Changing a nanobody against a DUF86 domain-containing protein

The target is a DUF86 domain-containing protein from Pseudanabaena sp. ABRG5-3.

Target sequence: MLTWKQMLQRQEQAQRFLVIGEVEVAFWYLWGILEAAMRRQAMQVTITIERFPANSLINHLYSQGELSIEHFDQVRVIQTIRDRLIHGYQLPNLEEPTKHLQVLINELIAMWKI

Starting nanobody, numbered sequentially: QVQLVESGGGSVQAGGSLRLSCAASGSISRFKTLAWFRQAPGKGREGVAVISSSTKYADAVKGRFTISQDNAKNTLYLQMNSLKPEDTAMYYCAALFMPLNFPIPDLGPFNRYWGQGTQVTVSS

Predicted starting complex, target first:
């Protein structure tokens, strides 16, 4: 399982993908980091949810007070984007939500790294 | 939790105008995206107009519809001019804490900030 430090280091690589215009690659990299951060925090509050699907994980973190309502709603939008990409839909204009995903990850890691 | 309520729908002759309003129970300035969607009978819900980092419209309504917001009144508007029968639909406002722009997907249950909808019917 990734440490908080390793997650921050991997965000630097995601930023490099954004700089060279590889937006979808950056999105998948950042989604992986987001899921790893949520699983690490979930393990700190309960060990049994590390095997949960991402949707159950998100709902559990919210119900435990680990996500603010605004963060929860942001993660749910990102989940919709991920689901569309997995099912082969193209999503033009992915750059803005991908850049905001970096902001979201930084905010969550700052809250949880304590 | 912010609640959204649409109003201003109704029946109008082709070529007419309507102004839709979406009143929010709290501040709309915190949202990164404000949008109008529509759903015609038997069809999926589609994005019509979006305010995000820029303002964008569906091709079918470009030049006829104008989206705007009044942060002091916590209200989103859709001015609809030169209405056509194909504009007949249930219109929904939506708000997101994520920046998305056009083409904006139907977020379905993954977004909690939807209005109940207001019906627009355009007769020929």
């Amino acid at each position: 399982m990734l440490t908080w430090k390793q997650m921050l280091q991997r965000q630097e690589q995601a930023q490099r993908f954004l700089v060279i215009g590889e937006v979808e690659v950056a999105f998948w990299y950042l989604w992986g980091i987001l899921e790893a951060a949520m699983r690490r925090q979930a393990m700190q509050v309960t060990i049994t949810i590390e095997r949960f699907p991402a949707n159950s994980l998100i709902n559990h973190l919210y119900s435990q007070g680990e996500l603010s309502i605004e963060h929860f709603d942001q993660v749910r939008v990102i989940q919709t984007i991920r689901d569309r990409l997995i099912h082969g839909y193209q999503l033009p204009n992915l750059e803005e939500p991908t850049k905001h995903l970096q902001v979201l990850i930084n905010e969550l890691i700052a809250m949880w790294k304590i | 939790q912010v609640q959204l309520v649409e109003s201003g729908g109704g029946s109008v002759q082709a070529g007419g105008s309507l102004r839709l309003s979406c009143a929010a129970s709290g501040s709309i300035s915190r949202f990164k995206t404000l949008a109008w969607f529509r759903q015609a009978p038997g069809k999926g819900r589609e994005g019509v107009a979006v305010i995000s980092s820029s303002t964008k419209y569906a091709d079918a309504v470009k030049g006829r519809f104008t989206i705007s917001q009044d942060n002091a009144k916590n209200t989103l508007y859709l001015q609809m001019n030169s209405l056509k029968p194909e504009d007949t639909a249930m219109y929904y406002c939506a708000a997101l804490f994520m920046p998305l722009n056009f083409p904006i997907p139907d977020l379905g249950p993954f977004n909690r900030y939807w209005g109940q909808g207001t019906q627009v019917t355009v007769s020929s």

All structures and outcomes here are computed predictions, not measurements.

1. S53D/F97W/P109H alters the binder's CDR2 and CDR3. Ser53 hydrogen-bonds to target Glu96, Phe97 rests against Glu70 and Gln74, and the Pro109 backbone hydrogen-bonds to Arg76. Relative to the starting design, predicted binding deteriorates sharply. No reliable docking emerges, so blame cannot be assigned, and the changes are dropped.

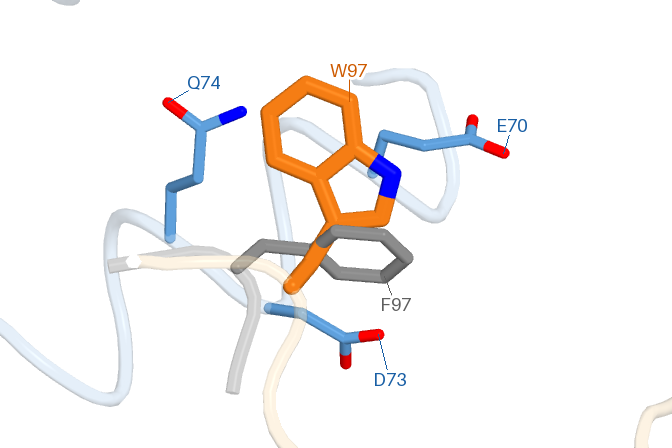
F97W beside target Glu70, Asp73 and Gln74, with the old side chain gray, the new one orange and target residues blue. Each close-up shows one of several predicted models, with close polar atoms joined by dashes; the text follows the consensus of the predictions, so the two can differ.

2. N111F replaces a CDR3 asparagine with no lasting target contact. It renders the modelled binder stickier and is kept. Phe111 makes no lasting contact either, but the binder shifts, trading some packing for backbone hydrogen bonds from Phe97 to target Asp73 and Gln74, and from Asn101 to Asn93. The benefit is probably indirect, through loop shape.

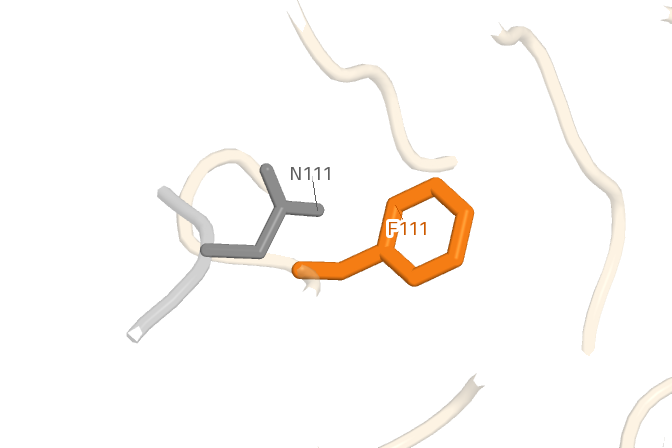
N111F, with no target residue near enough to draw.

3. D106E lengthens a CDR3 aspartate that lacks a steady partner. Predicted binding rises against the best design so far, and the change is kept. Glu106 forms a salt bridge with target Arg84, presumably because the extra methylene brings it within reach.

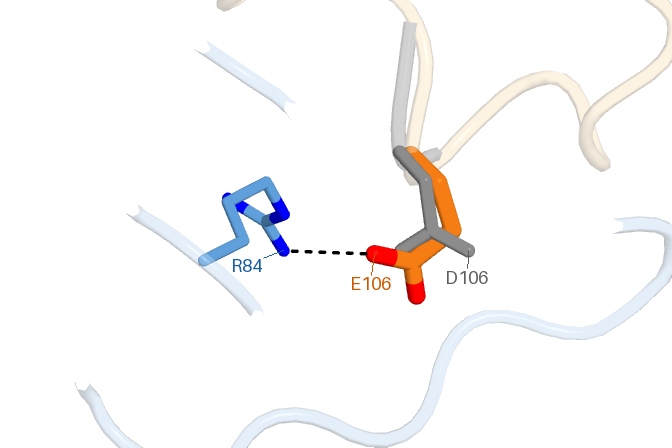
D106E beside target Arg84.

4. S53R/L96P/F110P replaces the serine bonded to target Glu96, a CDR3 leucine touching Val77, and a CDR3 phenylalanine covering Thr80, Ile81 and Arg84. The combination appears to impair predicted binding severely and is discarded. No dependable pose is found. Prolines restrict the backbone and may distort CDR3, although Arg53 could also contribute.

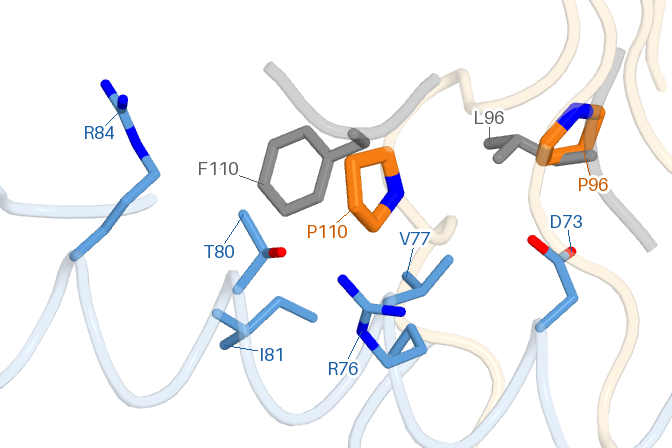
F110P/L96P laid onto the earlier pose, near target Val77, Thr80, Ile81 and Arg84.

5. M98F replaces a CDR3 methionine nestled between target helices, among Gln74, Val77, Ile78, Pro97 and His100. Predicted binding deteriorates, so methionine stays. Phe98 meets the same residues, but the backbone bond from binder Asn101 to target Glu96 disappears. A rigid ring may fit this groove less well than a flexible chain.

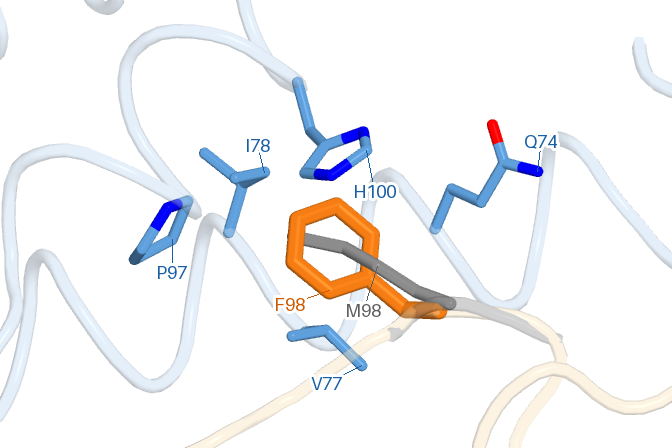
M98F among target Gln74, Val77, Ile78, Pro97 and His100.

6. L100Y/F102V/R112Y alters CDR3, where Leu100 touches target Val77, Phe102 spans Ile81, Leu91, Pro92, Asn93 and Pro97, and Arg112 lies near the similarly charged Arg76. The modelled binder becomes less sticky, and the set is dropped. Tyr100 meets Ile81 and Pro97, and Tyr112 meets Arg76, but Val102 retains only Pro92 and binder Glu106 loses its salt bridge. Lost aromatic coverage is one plausible cause.

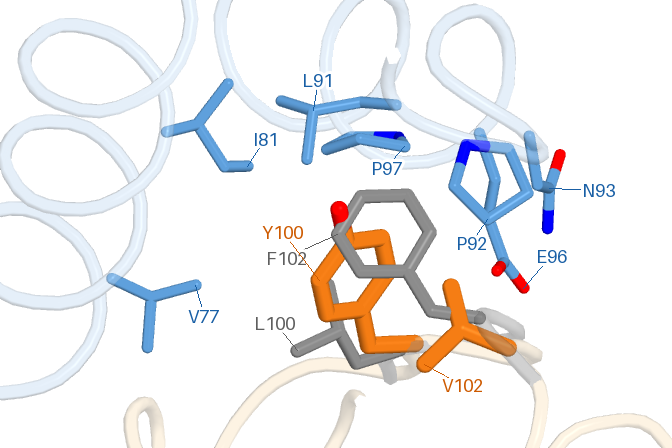
F102V/L100Y near target Val77, Ile81, Leu91, Pro92 and Pro97.

7. L96N puts a polar side chain where the binder's leucine touches target Val77. Predicted binding falls, so leucine stays. Asn96 only grazes Val77, and binder Phe97 and Asn101 lose backbone bonds to target Gln74 and Glu96. A nonpolar residue here may help seat the loop.

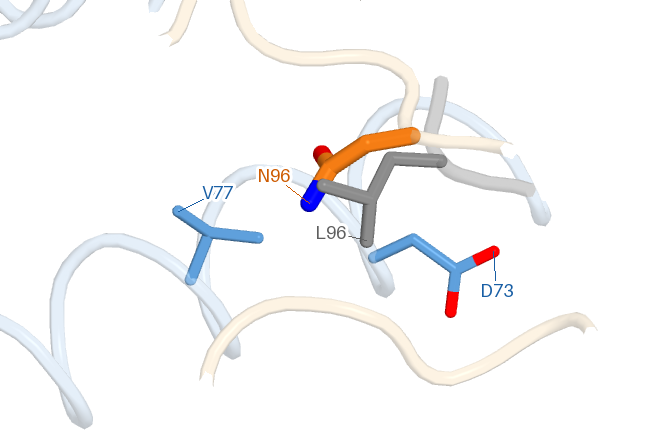
L96N beside target Asp73 and Val77.

8. N101S shortens a CDR3 residue whose backbone hydrogen-bonds to target Asn93 and Glu96. It appears to leave predicted binding about the same and is not adopted. Ser101 preserves those bonds and adds a side-chain bond to Glu96, which may merely replace one to water.

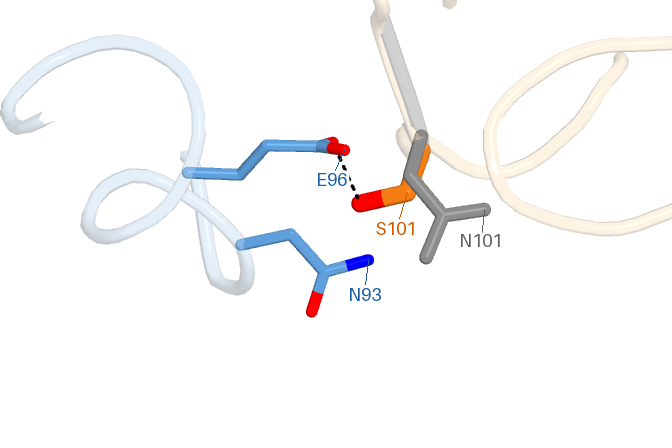
N101S beside target Asn93 and Glu96.

9. L96E introduces a charge at the binder leucine adjoining target Val77. Predicted binding deteriorates sharply, and the change is rejected. Glu96 of the binder still touches Val77 but approaches the target's Asp73, which loses its bond to the Phe97 backbone. Repulsion probably adds to the cost of a polar residue here.

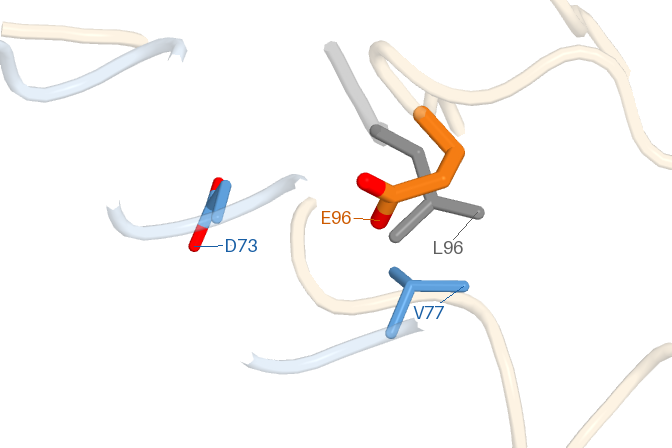
L96E beside target Asp73 and Val77.

10. E106Y replaces the binder glutamate paired with target Arg84. The modelled binder is no more or less sticky, and glutamate stays. Tyr106 leans on target Pro92 instead, suggesting that packing can substitute for the salt bridge.

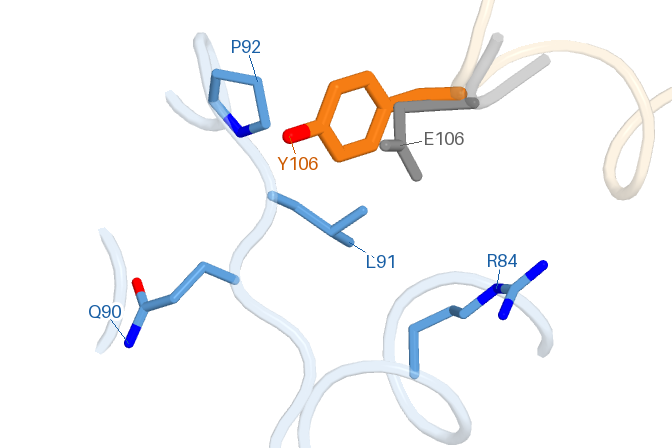
E106Y near target Arg84, Gln90, Leu91 and Pro92.

11. L96M/N101S/F102Y alters the leucine against target Val77, the asparagine bonded to Asn93 and Glu96, and the phenylalanine covering Ile81 and the Leu91–Asn93 loop. Predicted binding rises, and all are kept. Met96 brushes Asp73 and Val77, Ser101 bonds to Glu96, and Tyr102 touches Pro92 and hydrogen-bonds to the Asn93 backbone, while binder Ser53 loses its bond to Glu96. Since N101S alone was neutral, the gain probably involves the other changes.

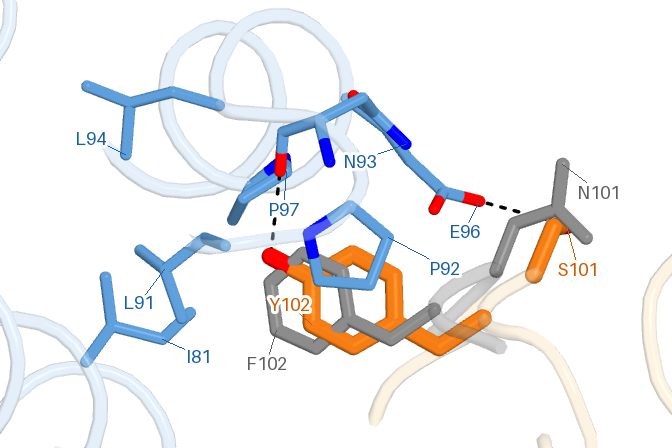
F102Y/N101S near target Pro92, Asn93 and Glu96.

12. Y102W/P103L/R112S again alters CDR3. Tyr102 contacts target Pro92 and Asn93, Pro103 touches Pro92, and Arg112 bonds to Thr80 and the Arg76 backbone while lying near Arg76's positive charge. The set appears to improve predicted binding and is carried forward. Trp102 keeps the Asn93 bond and covers Ile81, Leu91, Pro92 and Leu94. Leu103 has no steady contact, Ser112 hydrogen-bonds to Asp73 and Arg76, and binder Ser53 regains Glu96. Broader hydrophobic coverage and relieved repulsion may both help.

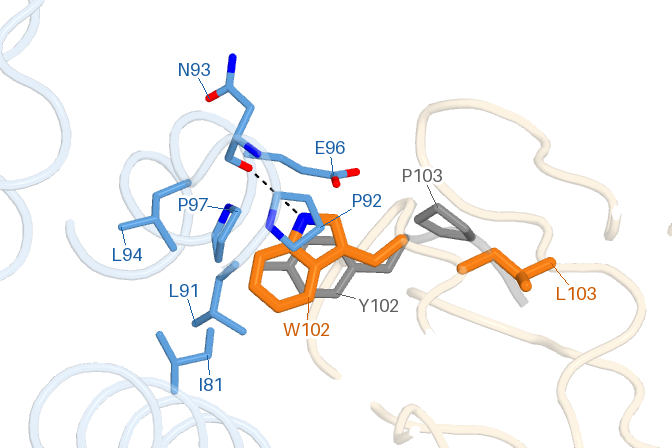
Y102W/P103L near target Ile81, Leu91, Pro92, Asn93 and Leu94.

13. S53E replaces the CDR2 serine bonded to target Glu96. Relative to the best design so far, predicted binding is essentially unchanged, so serine stays. Glu53 forms a salt bridge with target Lys99 and a hydrogen bond with His100, but repulsion from Glu96 may cancel the benefit.

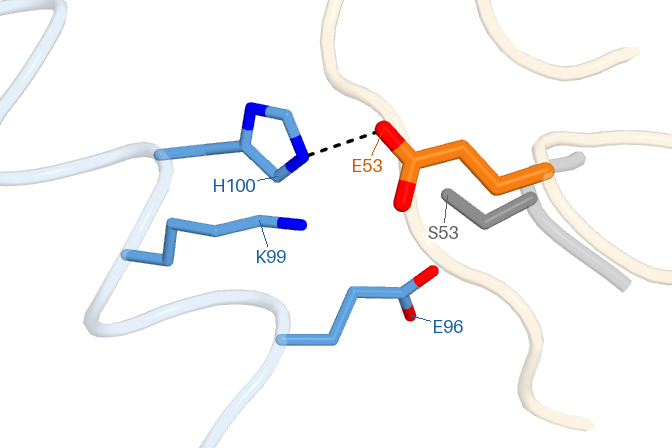
S53E beside target Glu96, Lys99 and His100.

14. F97I/P99G/S101R alters the middle of CDR3. Phe97 lies against target Glu70 and Asp73, with backbone bonds to Asp73 and Gln74; Pro99 touches Glu96 and His100; and Ser101 bonds to Glu96. The modelled binder becomes much less sticky, and the set is discarded. It has no reliable pose. A lost ring, a looser backbone or a bulky arginine could each be responsible.

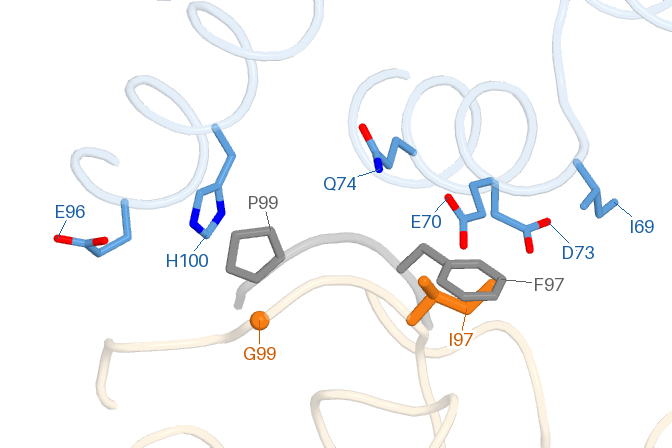
F97I/P99G near target Glu70, Asp73, Gln74, Glu96 and His100.

15. S52E/L100Y/S112Y replaces a CDR2 serine grazing target Glu96, the leucine on Pro97, and the serine bonded to Asp73 and Arg76. Predicted binding falls steeply, and the set is dropped. The binder shifts, leaving Glu52 and Tyr100 without steady partners, while Tyr112 presses against Asp73, Arg76 and Val77 without the serine's hydrogen bonds. Added bulk may displace the loops, though no single cause is isolated.

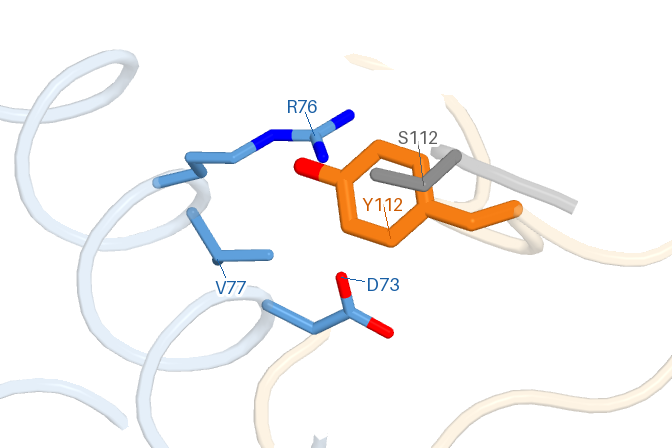
S112Y beside target Asp73, Arg76 and Val77.

16. P99L/W102F/I104V changes the CDR3 proline against target Glu96 and His100, the tryptophan covering Ile81 and Leu91, Pro92 and Leu94, and an isoleucine on Pro92. It appears to have little effect on predicted binding and is not adopted. Phe102 retains only Leu91 and Pro92, and Val104 still touches Pro92. Leu99 keeps proline's contacts and adds a backbone bond to His100, perhaps offsetting the smaller ring.

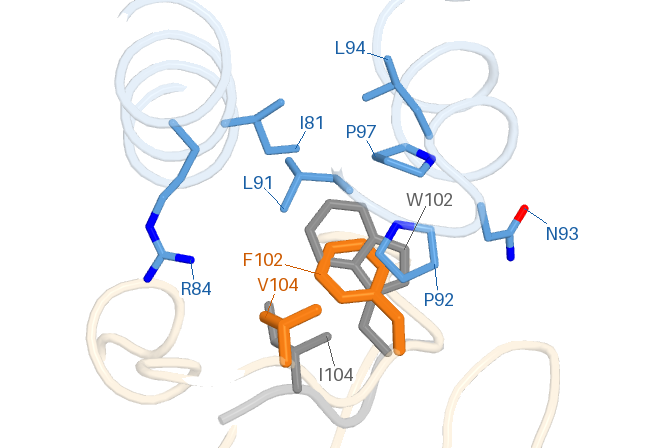
W102F/I104V near target Ile81, Leu91, Pro92 and Leu94.

17. P109Q replaces the CDR3 proline whose backbone bonds to target Arg76. Predicted binding holds about level, so proline stays. Gln109 bonds to Arg84 instead, and binder Glu106 recovers a lapsed salt bridge to that arginine. These gains may simply balance the lost bond.

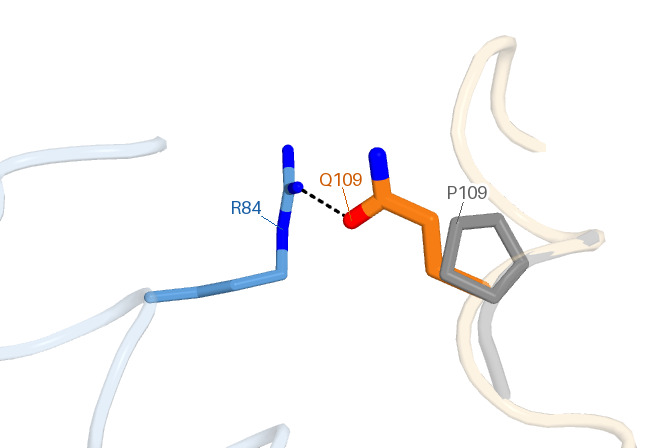
P109Q beside target Arg84.

18. S52R enlarges the CDR2 serine at the edge of target Glu96. It renders the modelled binder far less sticky and is rejected. Despite its opposite charge, Arg52 finds no steady partner, and binder Ser53 and Pro99 both lose contact with Glu96. There may be too little room for a long side chain, which would also fit the result with Glu52.

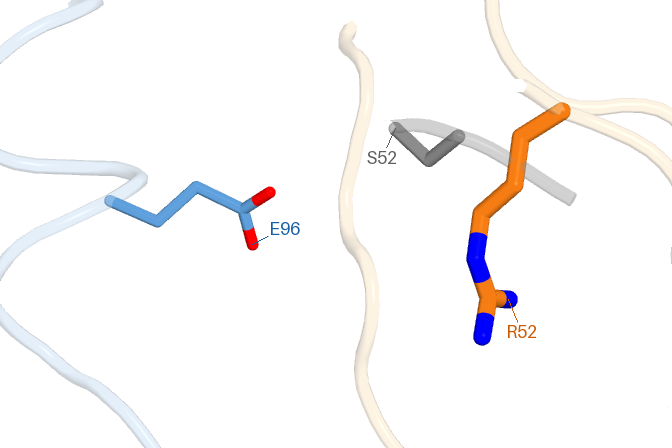
S52R beside target Glu96.

The best design overall comes from trial 12 and carries L96M/N101S/F102W/P103L/D106E/N111F/R112S. It has a confidently modelled interface and is predicted to bind far better than the start.

Final sequence: QVQLVESGGGSVQAGGSLRLSCAASGSISRFKTLAWFRQAPGKGREGVAVISSSTKYADAVKGRFTISQDNAKNTLYLQMNSLKPEDTAMYYCAAMFMPLSWLIPELGPFFSYWGQGTQVTVSS

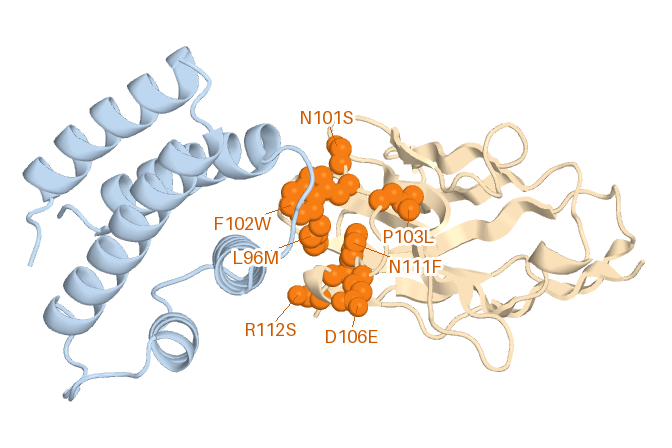
The final complex, with the target pale blue, the binder pale orange and side chains that differ from the start as orange spheres.

The predictions favor a CDR3 that lays nonpolar side chains along the target's helices and neighboring loop. On the binder, that means leucine or methionine at 96 against Val77, flexible Met98 in the groove by Ile78 and Pro97, a large aromatic at 102 over Leu91 and Pro92, and Phe110 across Thr80, Ile81 and Arg84. Phe111 seems to help indirectly, and glutamate or tyrosine suits position 106.

Polar contacts surround this core. Binder Arg30 pairs with target Glu70, the Phe97 backbone bonds to Asp73 and Gln74, Ser53 and Ser101 bond to Glu96, and Ser112 bonds to Asp73 and Arg76. Positions 97 and 110, like 112, changed only in combination, so their requirements are less certain.

The predictions disfavor polar and especially acidic residues at binder position 96, phenylalanine at 98, and long charged side chains at 52. They also show that an added hydrogen bond or salt bridge need not help, particularly when it comes with a like charge nearby or costs an existing contact.